Client: The feature that stands out on this target is a loop histidine with a proline right behind it. The target is Restriction alleviation protein, Lar family, from Burkholderia cepacia complex, and the binder is a minibinder of 85 residues.
Target sequence: MEAKKKASLIVEDAAPCPTCGKLPETIKGRSYWMTRCATQHIFPVTGHPMKTKREAIQEWNNAYKAT
Starting binder sequence: SEFLRRLEKAGLNYRIREKVVELAPDMSEKTILKIVLKEVEDIAKENGGSDEETDMLLFWMEFLTKDIIKAVKKLLAEAAKALNN

Predicted structure:
Amino acid sequence: MEAKKKASLIVEDAAPCPTCGKLPETIKGRSYWMTRCATQHIFPVTGHPMKTKREAIQEWNNAYKAT
Amino acid sequence: SEFLRRLEKAGLNYRIREKVVELAPDMSEKTILKIVLKEVEDIAKENGGSDEETDMLLFWMEFLTKDIIKAVKKLLAEAAKALNN
């Protein structure tokens, strides 16, 4: 019953940037995805690169999502 | 990645920022980036990074360093304008 709902992916929207409050961008490079603040700060705000888009969003949220 | 987390905890991002601030008045973005990414590669090797871990670190640092360079050069330009005003 409820287990069938848990079979799908858990995907979060990216949290706002902790520095400027804007939504970040998730970009793809050569082989990696990274979620980063689109504003070019002197203290850049990025999650670590991940092999998938979902992981990159989750990594950003793990680093910057306030609870 | 645990490797990136370990280097971040050891202060890698701070080291990169300080290096960019040092070089930005006199060097182009391309030259600064080349210097920084060579240092990052050396750090990865010193810390036992695999080829994949090193490549991932270089990818991350390329974007991070470009952002820092642009922000620092913008601040330098704004400071120069303020002095001439």
How does the binder meet that histidine?

Consultant: The histidine is target H48. Binder L4 and R5 on helix 1 and W60 on helix 4 lie against it, and E8 hydrogen-bonds to it. Helix 4 supplies most of the rest: F59 covers G29, Y32 and P49, F63 reaches I27 and M34, L64 meets P44, and D67 pairs with R36. This design is the first baseline. All structures and binding effects here are computed, and no experiment has tested them.

Client: Take L4F/E52A first, with one replacement on helix 1 and one on helix 4. What happens?

Consultant: The variant is disfavored by the calculation. In the baseline, L4 rests on H48 and P49, while E52 forms a salt bridge with K51. Alanine has no charge to offer K51, which may contribute. The model places neither new side chain reliably, so the fate of the L4 contacts is unclear. The baseline stays.

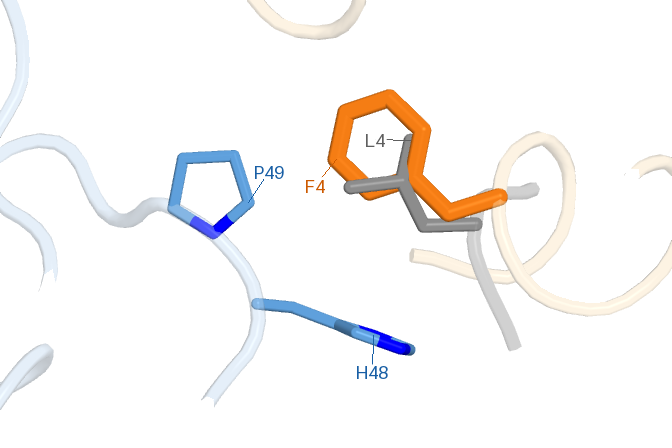
L4F on the binder, with the old side chain in gray, the new one in orange and target residues H48 and P49 in blue. These views use one predicted model apiece and draw its polar contacts as dashes; the text follows the consensus of the predictions, so the two can differ.

Client: And L4M/D55L, again pairing helix 1 with helix 4?

Consultant: Predicted binding is much weaker, so the baseline is kept. D55 hydrogen-bonds to Y32 on the target, and leucine's nonpolar side chain cannot replace that bond. This is a likely factor, but the new pose is uncertain and L4M changes at the same time.

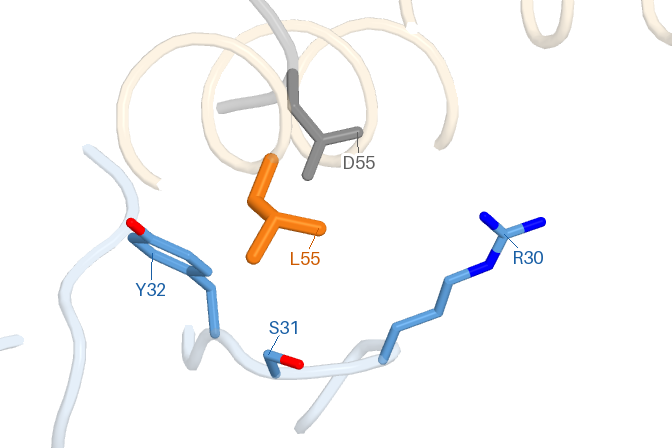
D55L on the binder, near target residues R30, S31 and Y32.

Client: What does L4F do when it is joined by L64F on helix 4?

Consultant: This pair is strongly favored by the calculation and becomes the baseline. F4 keeps H48 and P49, and F64 keeps P44, so both leucine contacts survive with a larger aromatic ring. E52 and D55 now also lie against Y32, and M56 reaches M50. The added nonpolar surface probably helps, though the two replacements are not separated.

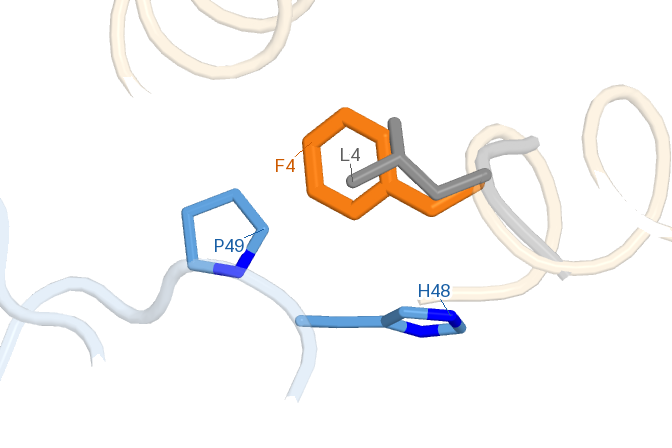
L4F on the binder, beside target residues H48 and P49.

Client: Now W60Y/I68N, both on helix 4. Does the new baseline accept them?

Consultant: No, predicted binding falls sharply and the variant is dropped. W60 touches M34, H48 and P49 and hydrogen-bonds to T46. Y60 holds M34 and P49 and touches T46 and G47, but loses H48 and the hydrogen bond. N68 stays on P44 and gains a hydrogen bond to the backbone of I42. Tyrosine's smaller ring may cover this patch less well, but N68 could share the blame.

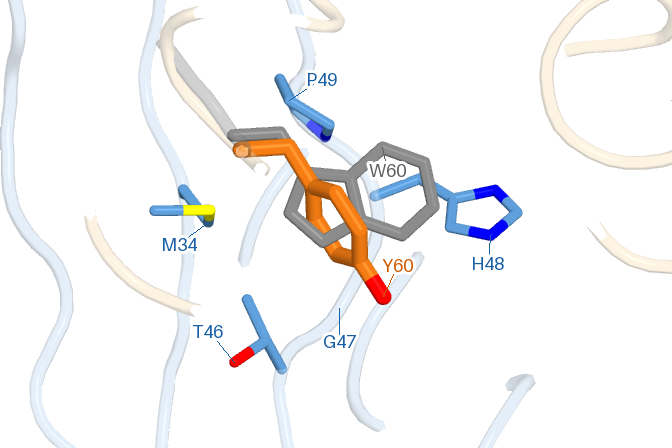
W60Y on the binder, with target residues M34, T46, G47, H48 and P49.

Client: Next come L58I and F64M, also on helix 4.

Consultant: Predicted binding is weaker, and the baseline holds. L58 has only a marginal contact with R30, which I58 loses. M64 still meets P44, but it is not aromatic, and that may matter. A salt bridge between D55 and R30 also disappears. The contacts explain the result only in part.

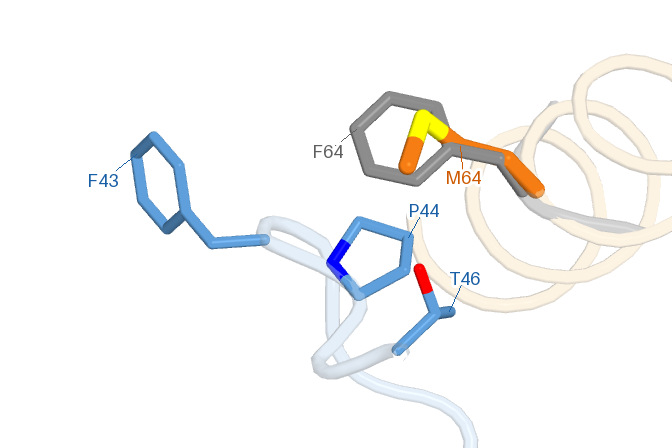
F64M on the binder, with target residues F43, P44 and T46.

Client: How does F63W/I68Q compare, one turn further along the helix?

Consultant: It is strongly disfavored, so F63 and I68 remain. W63 touches the same three target residues as F63: I27, M34 and R36. Q68 has only a faint contact with P44, where I68 sat firmly, and W60 loses its hydrogen bond to T46. Polar glutamine is probably a poorer partner for proline than isoleucine, though the bulkier W63 may also disturb the fit.

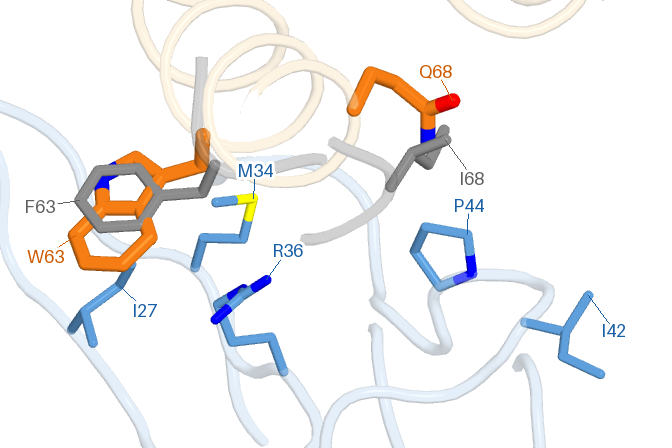
F63W and I68Q on the binder, around target residues I27, M34, R36, I42 and P44.

Client: What about N13V on helix 2 with E39D on helix 3?

Consultant: Predicted binding is much weaker, even though neither position has a steady target contact before or after. The changes appear elsewhere: F4 leaves P49, E8 loses its hydrogen bond to H48, and E52 leaves Y32, while R17 gains a hydrogen bond to the backbone of I42. Why these replacements would cause that is not evident from the contacts. The baseline stands.

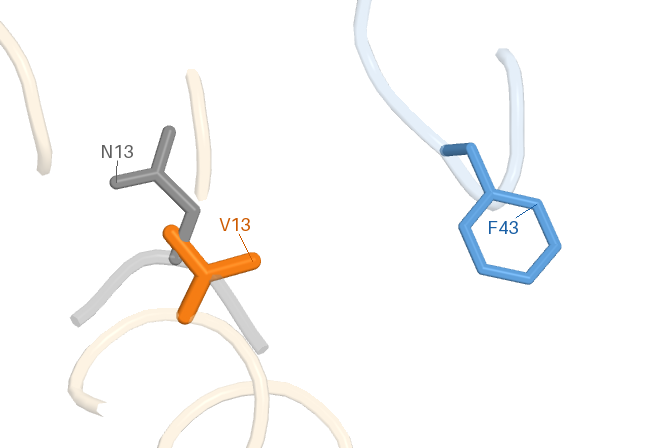
N13V on the binder, with target residue F43.

Client: Then A71L/V72A, two neighbors near the end of helix 4?

Consultant: The calculation strongly disfavors this variant, and it is not carried forward. L71 keeps the I42 contact that A71 had, but A72 loses the one V72 made. Alanine is smaller and offers less nonpolar surface, a plausible part of the cost. Contacts from D67 and K70 to Q40, and from F59 to I27, vanish too.

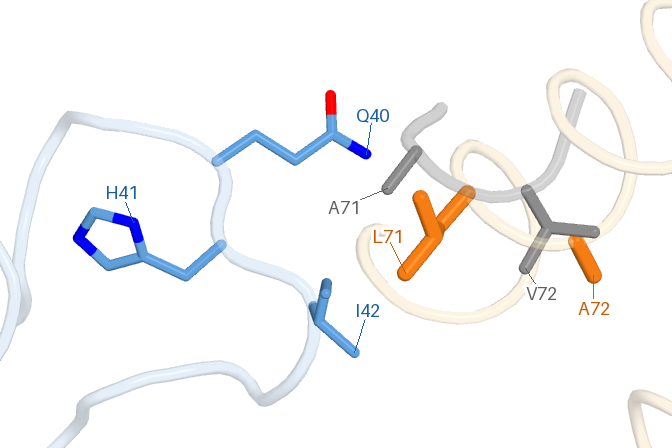
A71L and V72A on the binder, near target residues Q40, H41 and I42.

Client: R5N/K70A changes two charged residues, on helices 1 and 4. What is the verdict?

Consultant: Much weaker predicted binding, so both charges stay. Binder R5 pairs with target E59. Neutral N5 cannot, and it has only a slight contact with H48. A70 likewise keeps just a trace of K70's contact with Q40. Lost charge pairing is a reasonable inference, but the two effects are not isolated.

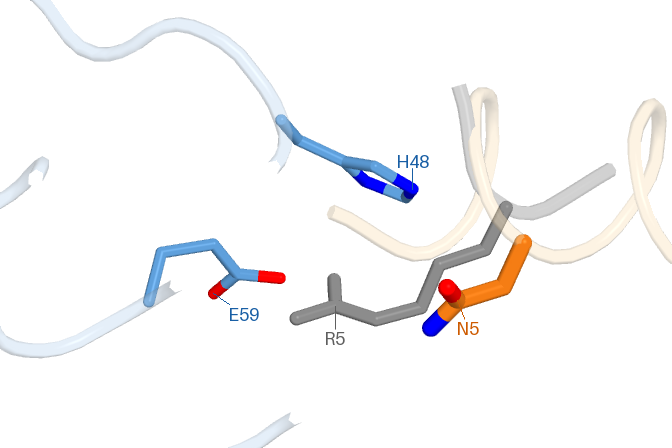
R5N on the binder, with target residues H48 and E59.

Client: Consider F4S/F59M, on helices 1 and 4.

Consultant: This one is strongly disfavored, leaving the baseline as it was. F4 covers H48 and P49. F59 has the widest reach of all, touching I27, K28, G29, R30, Y32, W33, M34 and P49. The variant's pose is unreliable, so its contacts cannot be compared. Small, polar serine is a likely poor substitute for phenylalanine.

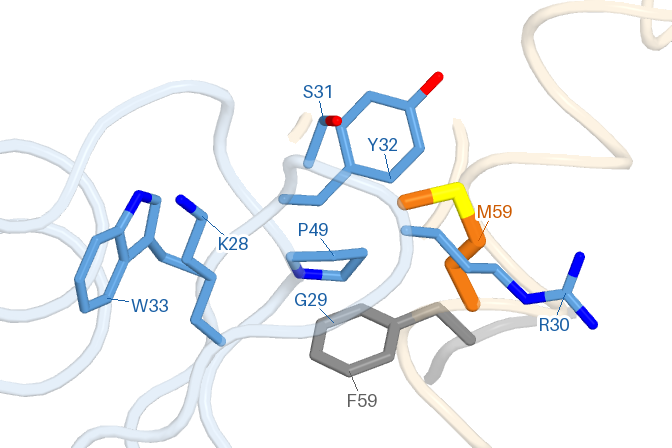
F59M on the binder, laid onto the earlier pose beside target residues K28, G29, R30, S31, Y32, W33 and P49.

Client: And W60R/A71V, both on helix 4?

Consultant: Predicted binding drops by a large margin, and the baseline is unchanged. W60 brings aromatic surface to M34, H48 and P49 as well as its bond to T46, and A71 sits on I42. Arginine is charged and lacks an aromatic ring, which probably suits this patch poorly. No trustworthy pose shows what either new residue does.

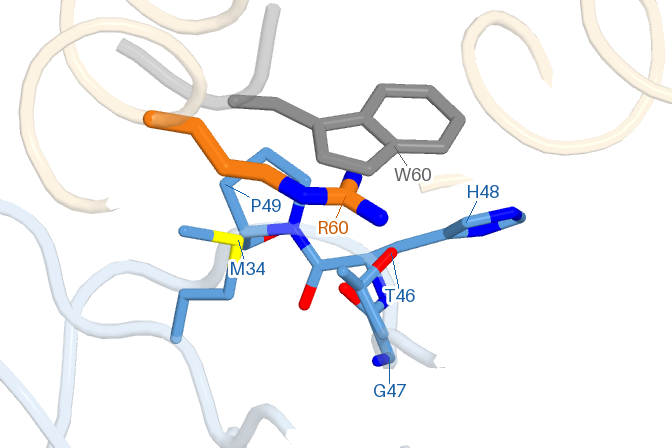
W60R on the binder, laid onto the earlier pose beside target residues M34, T46, G47, H48 and P49.

Client: M56L/F64L puts leucine at two helix 4 positions, restoring the original residue at 64. Is it tolerated?

Consultant: No, it is far less favorable in the calculation and is set aside. M56 touches Y32, P49 and M50, and F64 touches P44. Leucine at 64 gives up the aromatic ring, a possible cause, but M56L is changed as well and the new side chains are not placed with confidence.

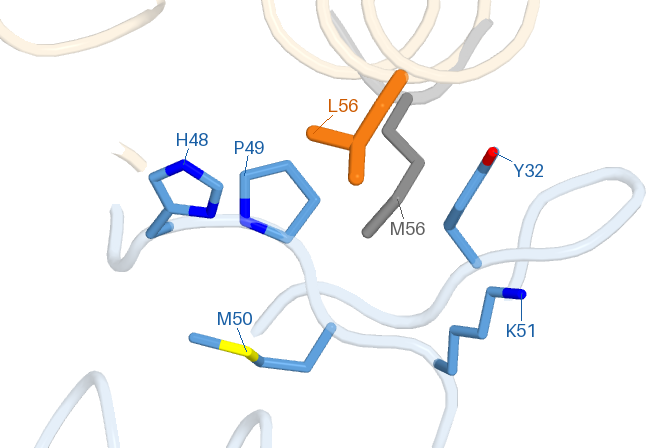
M56L on the binder, near target residues Y32, H48, P49, M50 and K51.

Client: What follows from N13W on helix 2 with D67Y on helix 4?

Consultant: Much weaker predicted binding, and no change of baseline. N13 has no steady contact to lose. D67 has a salt bridge with R36 and also touches Q40 and P44. Tyrosine is neutral and cannot form that salt bridge, a likely part of the penalty. The variant's own contacts remain unresolved.

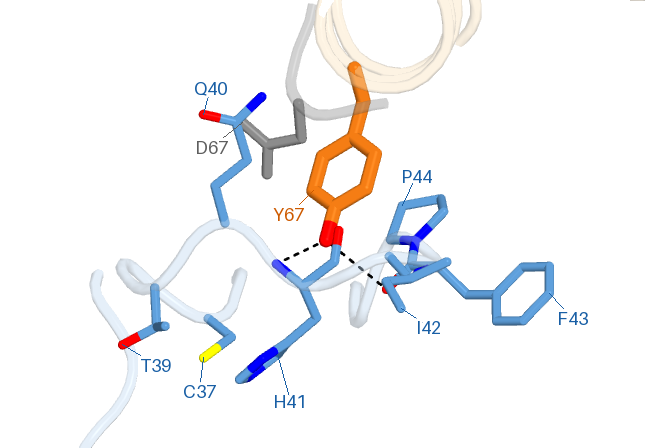
D67Y on the binder, with target residues C37, T39, Q40, H41, I42, F43 and P44.

Client: Try R17A on helix 2 together with F64W on helix 4.

Consultant: The pair is disfavored, though less severely than many others, and the baseline remains. R17 lies along I42 and F43, while the much smaller A17 only grazes F43, which may weaken this edge. W64 keeps P44. D67 gains a backbone hydrogen bond to Q40 but no longer lies against it, and V72 leaves I42.

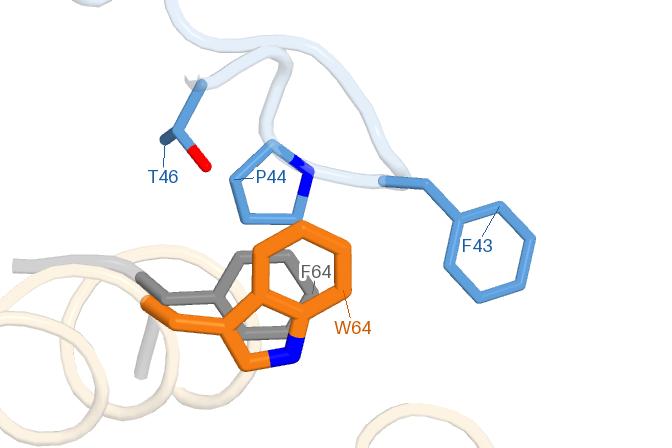
F64W on the binder, with target residues F43, P44 and T46.

Client: And F59Y/F63K, which alters two aromatic positions on helix 4?

Consultant: Strongly disfavored, so both phenylalanines stay. Y59 gains a hydrogen bond to the backbone of G29 and keeps G29, Y32 and P49, but loses I27, K28, R30, W33 and M34. K63 keeps only M34 of F63's contacts with I27, M34 and R36. Placing a positive charge near R36 is probably unfavorable. E8 also loses its bond to H48.

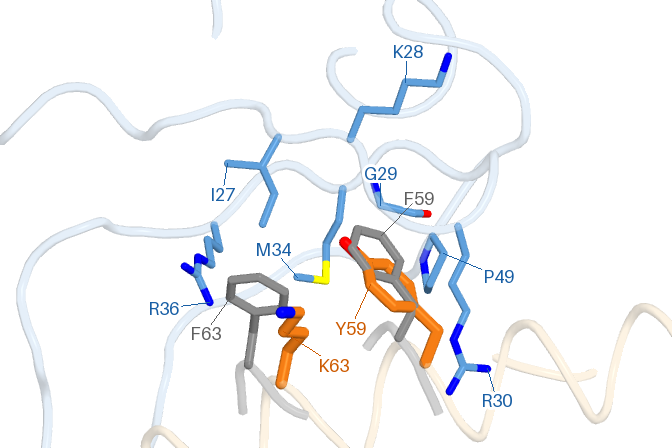
F59Y and F63K on the binder, around target residues I27, K28, G29, R30, M34, R36 and P49.

Client: M56Y/F63I moves the aromatic ring from one helix 4 position to another. How does that fare?

Consultant: Predicted binding is far weaker, and the variant is not adopted. M56 normally meets Y32, P49 and M50, and F63 meets I27, M34 and R36. Isoleucine removes the ring at 63, which may hurt, but the uncertain pose leaves the contacts unable to settle the cause.

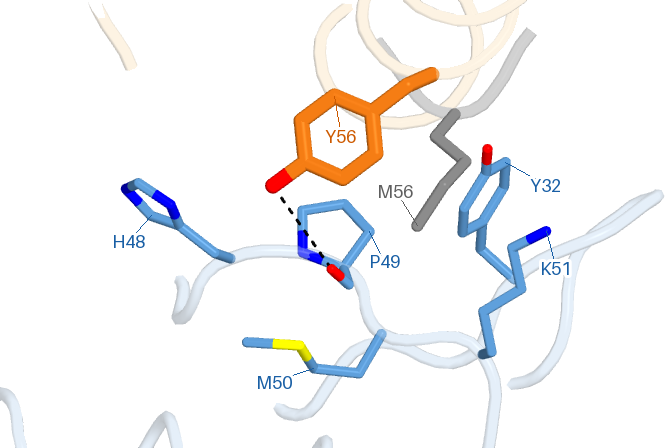
M56Y on the binder, with target residues Y32, H48, P49, M50 and K51.

Client: What about F63H/K74R, still on helix 4?

Consultant: It is favored by the calculation and becomes the new baseline. H63 keeps I27 and M34 but gives up R36. K74 had no steady contact, whereas R74 hydrogen-bonds to Q40, including its backbone. Those new polar contacts probably help, though H63 may contribute too. D55 loses its salt bridge with R30, so that pairing appears dispensable here.

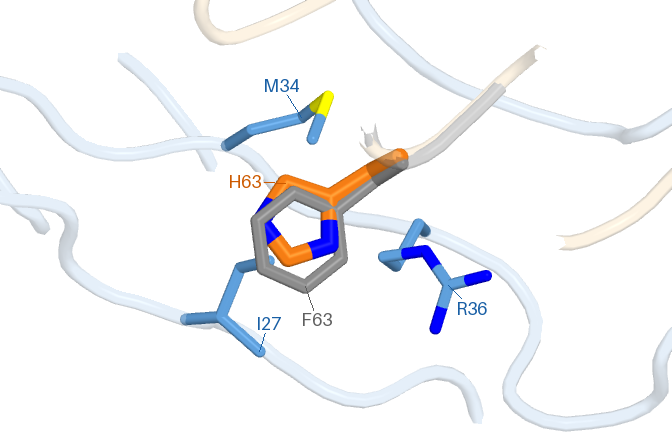
F63H on the binder, with target residues I27, M34 and R36.

Client: With H63 and R74 in place, how does R17M/W60Y do, on helices 2 and 4?

Consultant: Predicted binding is much weaker, and the baseline stays. M17 keeps F43 but loses I42. Y60 holds M34 and P49 and touches T46, yet again loses H48 and the hydrogen bond to T46. The smaller ring is again a plausible cause. R74 also drops its hydrogen bond to the backbone of Q40.

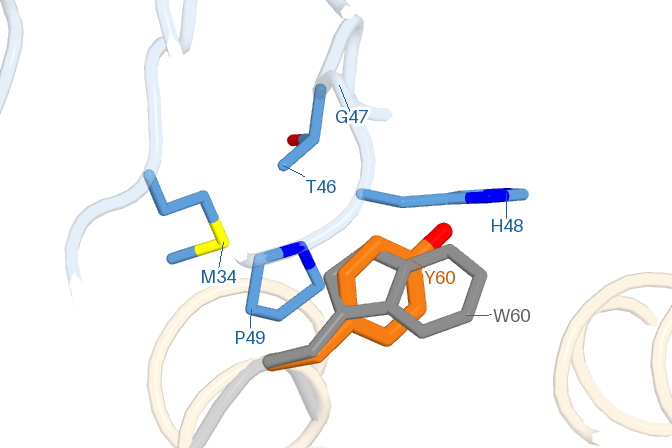
W60Y on the binder, with target residues M34, T46, G47, H48 and P49.

Client: Which design is best overall?

Consultant: The F63H/K74R variant, which also carries L4F and L64F. Its predicted binding is far stronger than the starting design's.
Final binder sequence: SEFFRRLEKAGLNYRIREKVVELAPDMSEKTILKIVLKEVEDIAKENGGSDEETDMLLFWMEHFTKDIIKAVKRLLAEAAKALNN

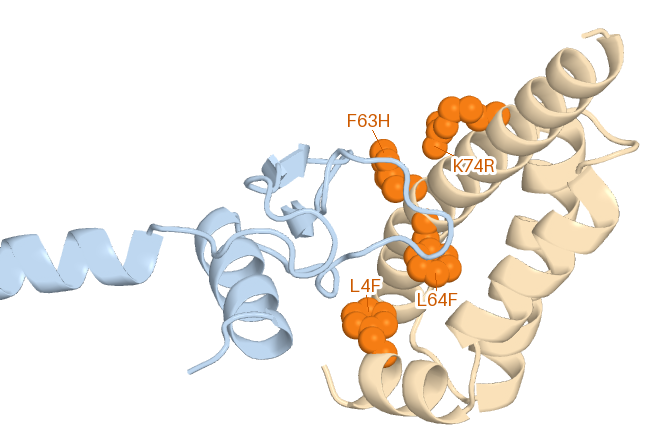
The whole final complex, with the target in pale blue, the binder in pale orange and the side chains that differ from the start as orange spheres.

Client: So what does this target want from a binder?

Consultant: The predictions favor an aromatic helix 4 face. Keep W60 for M34, H48, P49 and T46, since tyrosine and arginine both appear in much weaker variants. Keep F59 broad and nonpolar across G29, Y32, W33 and P49. Phenylalanine is the best choice seen at 4, against H48 and P49, and at 64, against P44, though every test there included a second replacement. Position 63 is selective: histidine appears in the favored variant, while tryptophan, lysine and isoleucine appear in disfavored ones.

Around that core, keep acidic D67 for R36, nonpolar I68 for P44 and V72 for I42, and retain M56 beside Y32, P49 and M50. R17 suits the I42 and F43 edge, and R74 adds hydrogen bonds to Q40. Avoid trimming these side chains or removing charges that have a partner. Treat N13 cautiously, because its variants do poorly without a clear contact-based reason. Since the replacements came in pairs, each of these preferences is a lead to test singly, not a settled rule.